# Side-chain changes in a minibinder against glutamyl-tRNA amidotransferase

Target, glutamyl-tRNA amidotransferase (possibly a single domain): MLLKQTLMEDMKQAMREGNALKRDTVRTIMSEVKNFEIDNGQQDDAGVQKIVAKLVKQFQDALGDFKTAQREDLISETQTKLDILQAYLPQQMSETELQAIVAEVIAAAPAKVMGPIIGLVMKRVAGQADGGRVSTAVKAALAQN

Starting binder, 63 residues: QRPLSLGEQVDRLEEAKRALQASGDDSAEVRAAIEAIDRAFDRLAEAIWESEDKDEYRRRRAQ

The two are predicted to dock like this:
């Protein structure tokens, strides 16, 4: 199912559940996509995910402001919005999970060469860690004893 | 007087559904009313996507 269709169905379900915060958060995503498409043409799932990632950054910035202002109500609300947004992005792997995969690949590798090891780790993480994170983790692991 | 915005219509229907569910009445009439509200939610979601409610859009961008 296309991500735009998932967003519409999620908004419908949030309305049925009376989940106003989720409804409004999903509506915000759809409005940002529509606004972006006016100038840039229709977006595929990757394009929609970039828009969601931009919203995550905006809400993370707002969360910092609310923490400074000690607005506990807005902190809690903003965190819930962030959790909702994150569900539309690829799930990111924890550092512990990444390090475990890197260690397994290094241990099984016939040669401790960074390039081939990065390639194998990239396959294992399946998009849950970007190339920068993987490269950094592999470099650090190879530098250790 | 002034027609309710799409968002206000959703809010009103959520309030009505909540009241019906809280009533404890499980009659066929109440179940039918809840189902009608759910169908209205589907139509309102589609209308919200198809409409360019500039005031609602501007408020959300300000956050």
């Amino acid at each position: 199912m296309l991500l735009k269709q998932t967003l519409m169905e999620d908004m419908k379900q949030a309305m049925r559940e009376g989940n106003a915060l989720k409804r409004d958060t999903v509506r915000t995503i759809m409005s940002e996509v529509k606004n972006f498409e006016i100038d840039n043409g229709q977006q595929d799932d990757a394009g929609v995910q970039k828009i969601v990632a931009k919203l995550v950054k905006q809400f993370q910035d707002a969360l910092g402001d609310f923490k400074t202002a000690q607005r506990e109500d807005l902190i809690s609300e903003t965190q819930t919005k962030l959790d909702i947004l994150q569900a539309y992005l690829p799930q990111q792997m924890s550092e512990t999970e990444l390090q475990a995969i890197v260690a397994e690949v290094i241990a099984a590798a016939p040669a401790k060469v960074m390039g081939p090891i990065i390639g194998l780790v990239m396959k294992r993480v399946a998009g849950q860690a970007d190339g920068g994170r993987v490269s950094t983790a592999v470099k650090a692991a190879l530098a250790q004893n | 007087q002034r027609p309710l915005s799409l968002g206000e219509q959703v809010d009103r229907l959520e309030e009505a559904k909540r009241a019906l569910q809280a009533s404890g009445d499980d009659s066929a009439e109440v179940r039918a009313a809840i189902e009608a509200i759910d169908r209205a939610f589907d139509r309102l979601a589609e209308a919200i996507w198809e409409s360019e409610d500039k005031d609602e859009y501007r408020r959300r961008r300000a956050q």

The target site was mostly helical, with methionines (Met8, Met11, Met15, Met30) set among positive side chains (Lys12, Arg16, Arg23, Arg27, Lys34). The binder faced it with two helices and a trailing loop.

All structures and outcomes here were computed, and none was checked by experiment. Each candidate carried changes to the binder and was compared with the baseline, the best design up to that point.

## Leucine in place of Phe41

Phe41, on the binder's second helix, rested against target Met15 and Arg16. With leucine, the modelled interface deteriorated. No reliable pose emerged, but the smaller side chain probably covered that patch less well.

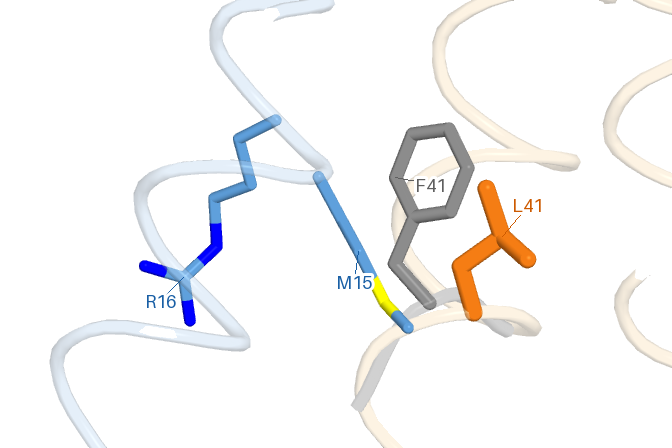
Leucine (orange) in place of Phe41 (gray), with target Met15 and Arg16 (blue). Throughout, dashed lines are the polar contacts of just the one model drawn; the discussion ignores those that don't recur across predictions.

## Leucine in place of Glu52

Glu52, in the binder's loop, only grazed target Lys34. The modelled interface held about level, and the change was not kept. Leucine reached target Met30 and Ser31, and binder Ile48 met target Met11, but binder Trp49 lost its backbone hydrogen bond to Lys34, perhaps cancelling those gains.

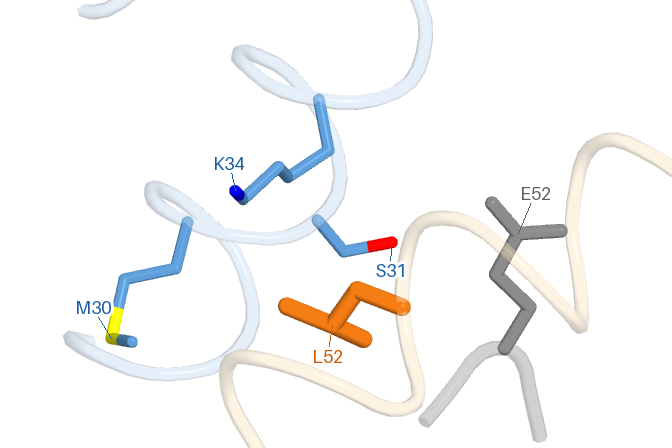
Leucine in place of Glu52, with target Met30, Ser31 and Lys34.

## Lysine in place of Glu46

On the second helix, Glu46 formed a salt bridge with target Lys12. Reversing its charge made the modelled interface deteriorate. The pose was uncertain, though repulsion between the lysines seemed a likely cause.

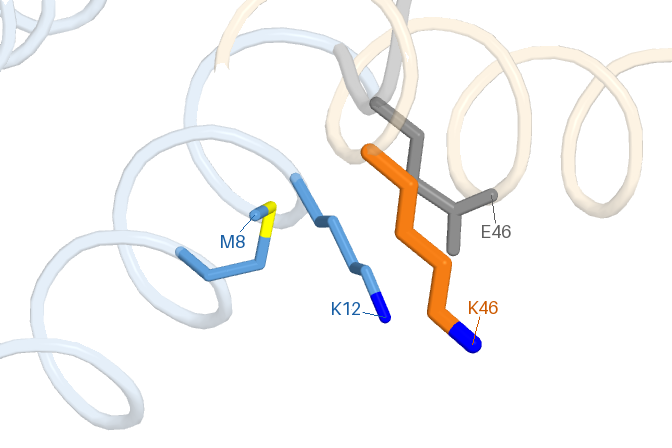
Lysine in place of Glu46, with target Met8 and Lys12.

## Lysine in place of Asp42, asparagine in place of Ser51

Along the same helix, Asp42 touched target Lys12 and paired with Arg16, while Ser51 brushed target Lys34. The modelled interface deteriorated sharply, leaving no dependable pose. A lysine between two positive groups was the likelier culprit, although neither change was tested alone.

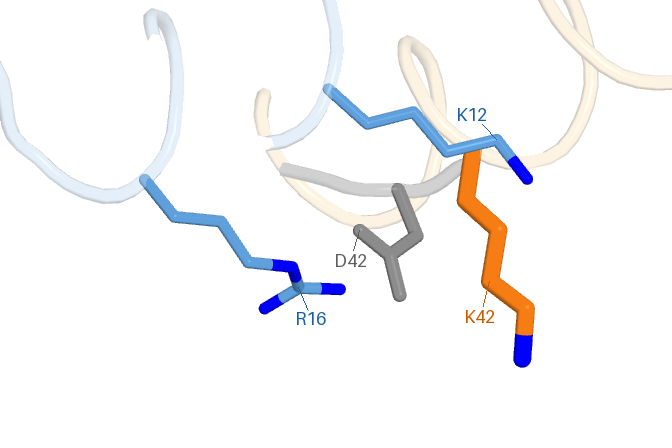
Lysine in place of Asp42, with target Lys12 and Arg16.

## Threonine in place of Ile48

Ile48, also on the second helix, lay against target Arg27. This change caused a large deterioration in the modelled interface. No pose could be trusted, but the smaller, polar threonine plausibly gave up packing along the arginine's hydrocarbon stem.

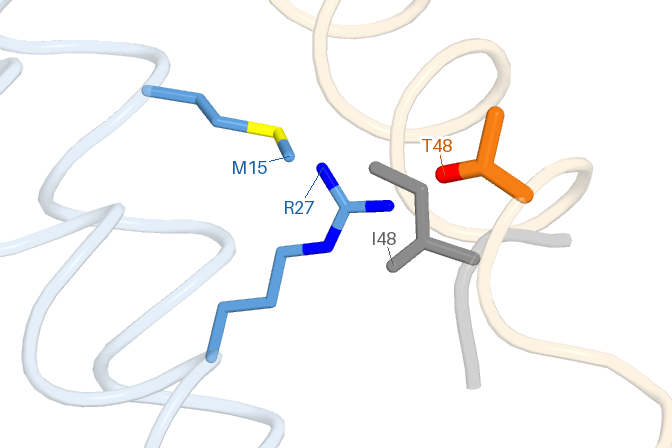
Threonine in place of Ile48, overlaid on the baseline pose with target Met15 and Arg27.

## Glutamate in place of Asp11, leucine in place of Phe41

Asp11, on the first helix, made a salt bridge to target Arg23, and Phe41 covered target Met15 and Arg16. The modelled interface deteriorated, and the pose was unresolved. Leucine had already done that alone, so glutamate need not have contributed.

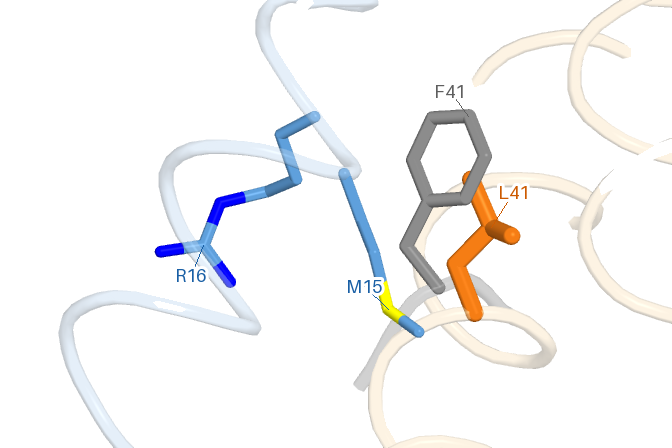
Leucine in place of Phe41, with target Met15 and Arg16.

## Tyrosine in place of Glu46, phenylalanine in place of Arg60

Glu46 paired with target Lys12, whereas the loop's Arg60 sat near the like charge of target Arg27. With both aromatics, the modelled interface deteriorated and no clear pose formed. Losing the salt bridge may have outweighed any relief from repulsion.

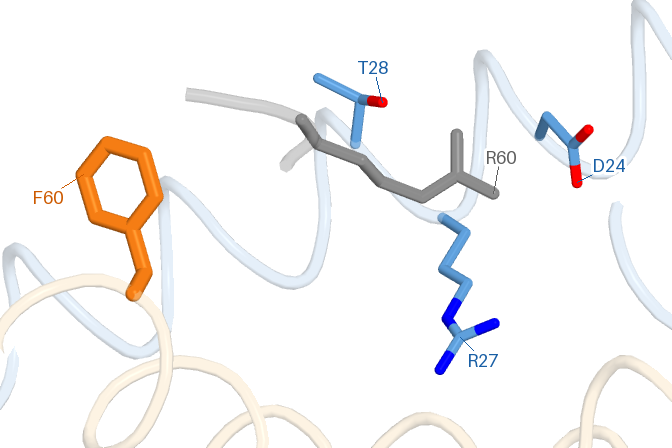
Phenylalanine in place of Arg60, overlaid on the baseline pose with target Asp24, Arg27 and Thr28.

## Alanine in place of both Asp38 and Glu56

Asp38, on the second helix, leaned on target Arg16, and the loop's Glu56 bridged to target Arg27. The modelled interface deteriorated. Placement was uncertain, but removing two acids presumably weakened the charge match with this positive surface.

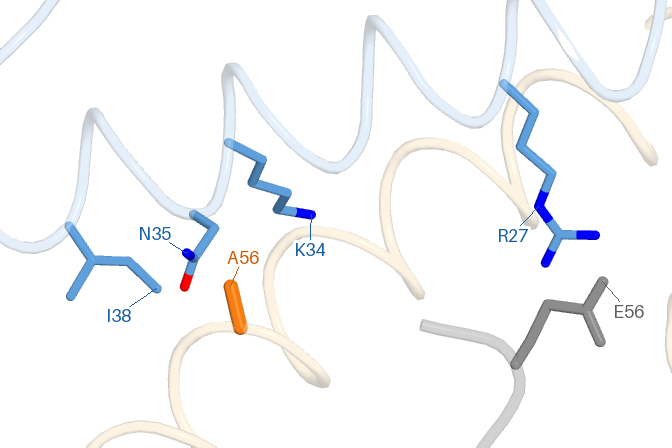
Alanine in place of Glu56, overlaid on the baseline pose with target Arg27, Lys34, Asn35 and Ile38.

## Threonine in place of Asp42, isoleucine in place of Tyr57

Asp42 engaged target Lys12 and Arg16, while the loop's Tyr57 rested on target Ser31 and Asn35. Here the modelled interface deteriorated, without a convincing pose. Threonine, like lysine earlier, could not supply the salt bridge to Arg16, though losing the tyrosine may also have mattered.

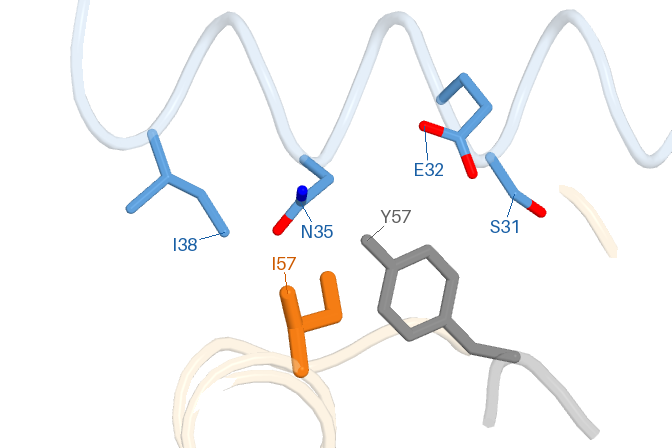
Isoleucine in place of Tyr57, overlaid on the baseline pose with target Ser31, Glu32, Asn35 and Ile38.

## Threonine in place of Glu14, proline in place of Arg60

Glu14, on the first helix, touched target Gly18 and paired with Arg23; Arg60 lay near target Arg27. The modelled interface improved, and both changes entered the baseline.

The pose shifted: Thr14 only skimmed Gly18, Pro60 met target Phe59, and binder Trp49 stopped packing against target Lys34. Less repulsion or a stiffer loop might have helped, but neither change could be credited separately.

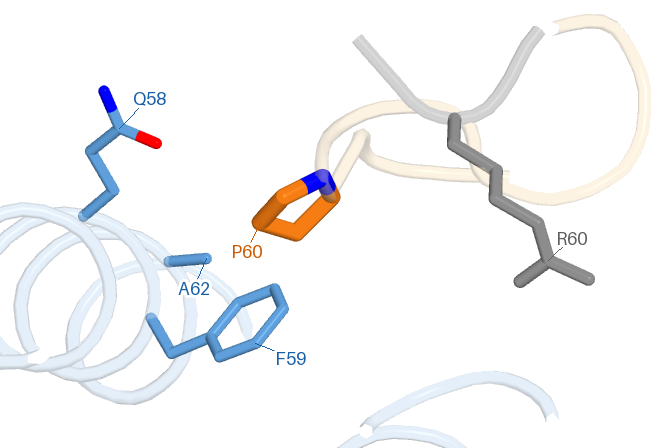
Proline in place of Arg60, with target Gln58, Phe59 and Ala62 and the old binder overlaid on the new pose.

## Leucine in place of Glu52, on the new baseline

Glu52 now had no consistent target contact. The modelled interface improved with leucine, which was carried forward.

The binder moved again, restoring Trp49's packing against target Lys34 while losing a backbone hydrogen bond from binder Glu50 to that lysine. Leucine itself found no steady partner, so its contacts did not explain the gain. Its earlier neutral result suggested that its value depended on the surrounding design.

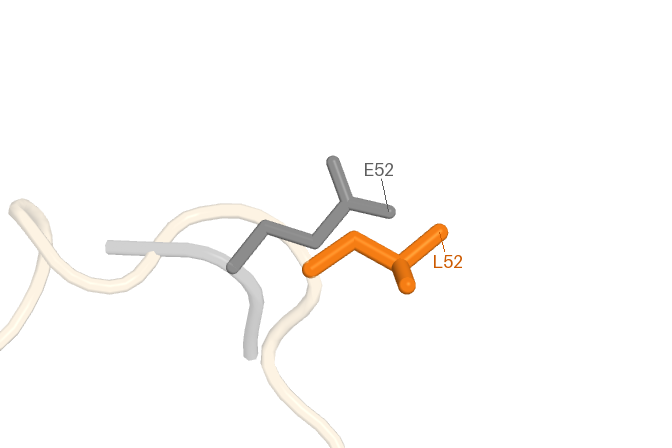
Leucine in place of Glu52, with the old binder overlaid on the new pose.

## Proline in place of Asp53

The next loop residue, Asp53, also lacked a steady target contact. Proline improved the modelled interface and joined the baseline. Its ring lay against target Lys34 and Asn35, and its restricted backbone may have steadied the loop.

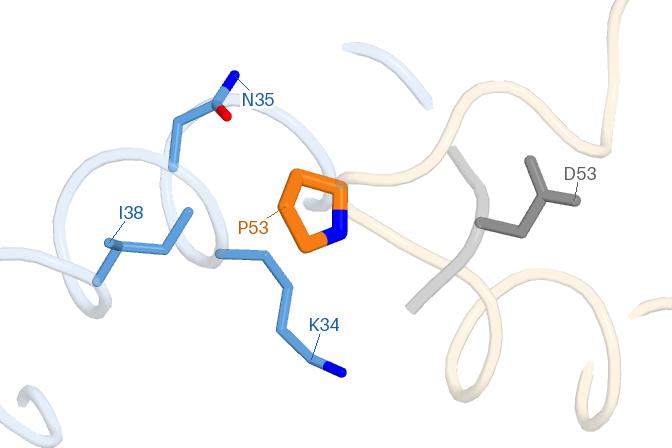
Proline in place of Asp53, with target Lys34, Asn35 and Ile38 and the old binder overlaid on the new pose.

## Tyrosine in place of Leu52

In this baseline, Leu52 nestled against target Met30, Ser31 and Lys34. The modelled interface deteriorated greatly with tyrosine. It kept Ser31 and Lys34 and added packing and a hydrogen bond to target Arg27, but lost Met30. The new polar contact apparently could not replace a good fit against methionine.

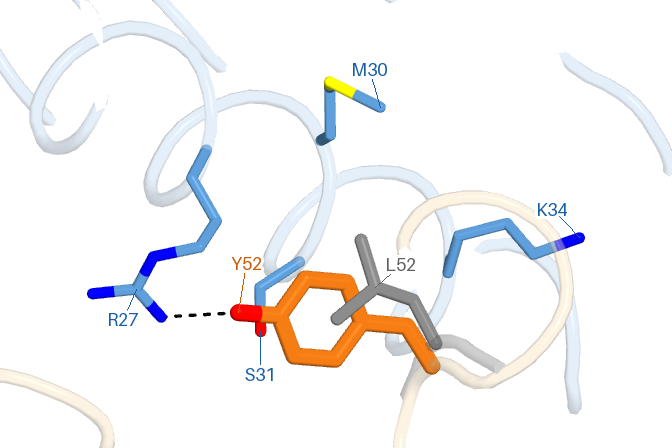
Tyrosine in place of Leu52, with target Arg27, Met30, Ser31 and Lys34.

## Isoleucine in place of Leu44, arginine in place of Tyr57

Leu44, on the second helix, scarcely reached target Met15. Tyr57 by now hydrogen-bonded to target Arg23 and Asp24 and lay against Arg27. Together the changes made the modelled interface deteriorate. Ile44 stayed marginal, while Arg57 held no steady contact, pointing to the lost tyrosine interactions and possibly charge repulsion.

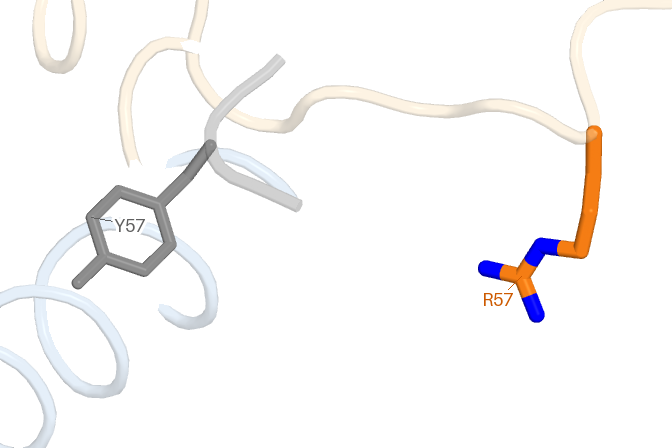
Arginine in place of Tyr57, with the old binder overlaid on the new pose.

## Methionine in place of Trp49, glutamate in place of Leu52

Trp49, late in the second helix, spanned target Lys4, Met8, Met30 and Lys34; Leu52 covered target Met30, Ser31 and Lys34. The modelled interface deteriorated.

Met49 touched target Met8, Met11 and Met30 and kept the backbone hydrogen bond to Lys34, but Glu52 disengaged. In the shifted pose, binder Asp11 lost target Arg23 and binder Ala45 lost target Lys12. Reduced hydrophobic bulk at one end may have unsettled the rest.

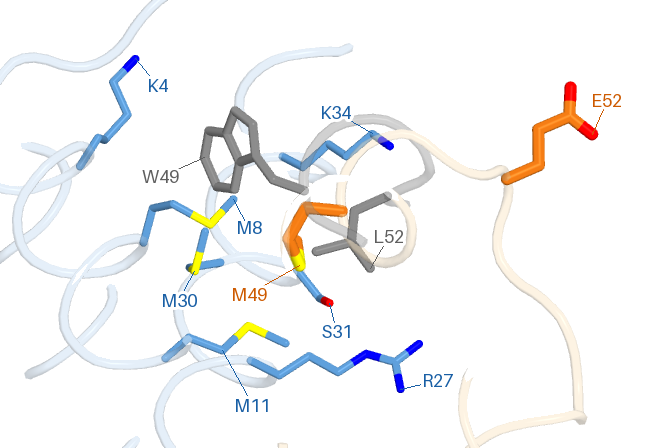
Methionine in place of Trp49 and glutamate in place of Leu52, with target residues including Met8, Met11, Met30 and Lys34.

## Glutamate in place of Asp11

Asp11 still paired with target Arg23. The modelled interface was essentially unchanged, so aspartate stayed. Glutamate made the same salt bridge, suggesting that either length of acid could serve.

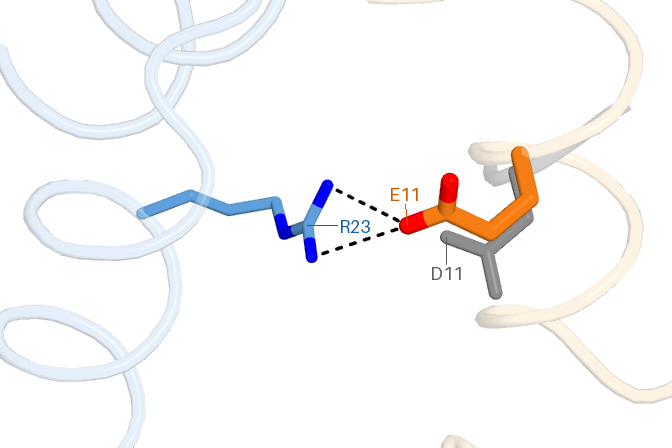
Glutamate in place of Asp11, with target Arg23.

## Tryptophan in place of Phe41, lysine in place of Tyr57

Phe41 sat on target Met15 and Arg16, and Tyr57 engaged target Arg23, Asp24 and Arg27. A steep deterioration of the modelled interface followed, with no reliable pose. Tryptophan may have been too bulky, or lysine repelled by the arginines; the two effects could not be separated.

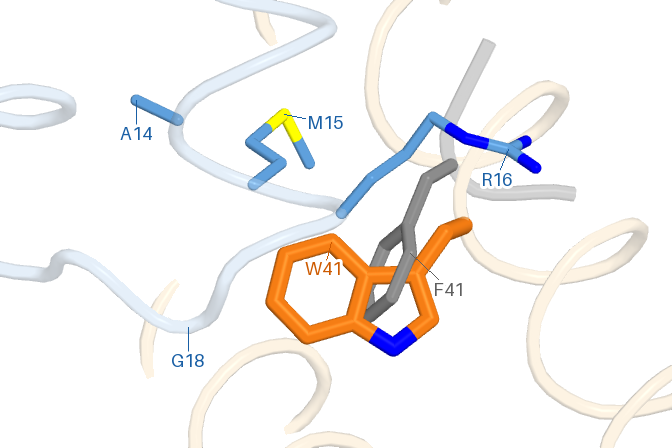
Tryptophan in place of Phe41, with target Ala14, Met15, Arg16 and Gly18.

## The best design and what the target wants

The best design carried Thr14, Leu52, Pro53 and Pro60. Its interface was confidently predicted and ranked far above the start.

Final sequence: QRPLSLGEQVDRLTEAKRALQASGDDSAEVRAAIEAIDRAFDRLAEAIWESLPKDEYRRPRAQ

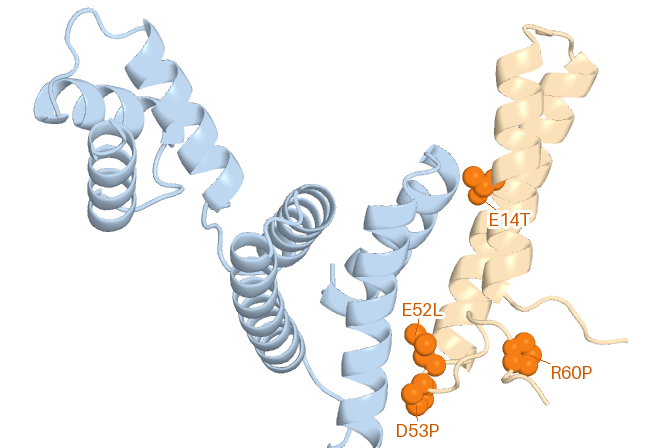
The final complex, with the target pale blue, the binder pale orange and the changed side chains as orange spheres.

The predictions favored a hydrophobic center on the binder's second helix: phenylalanine at 41 against target Met15 and Arg16, isoleucine at 48 against target Met11 and Arg27, and tryptophan at 49 across target Met8 and Met30. Around it they favored acids, with binder positions 11, 42 and 46 pairing with target Arg23, Arg16 and Lys12, respectively.

In the loop, they favored leucine at 52 against target Met30, proline at 53 against target Lys34 and Asn35, and tyrosine at 57 bonding to target Arg23 and Asp24. Support for positions 42, 49 and 57, as for Thr14 and Pro60, came only from paired changes.

The predictions argued against adding positive charge opposite this basic site, stripping the second helix of its interface acids, shrinking the central hydrophobic side chains, or putting tyrosine at 52.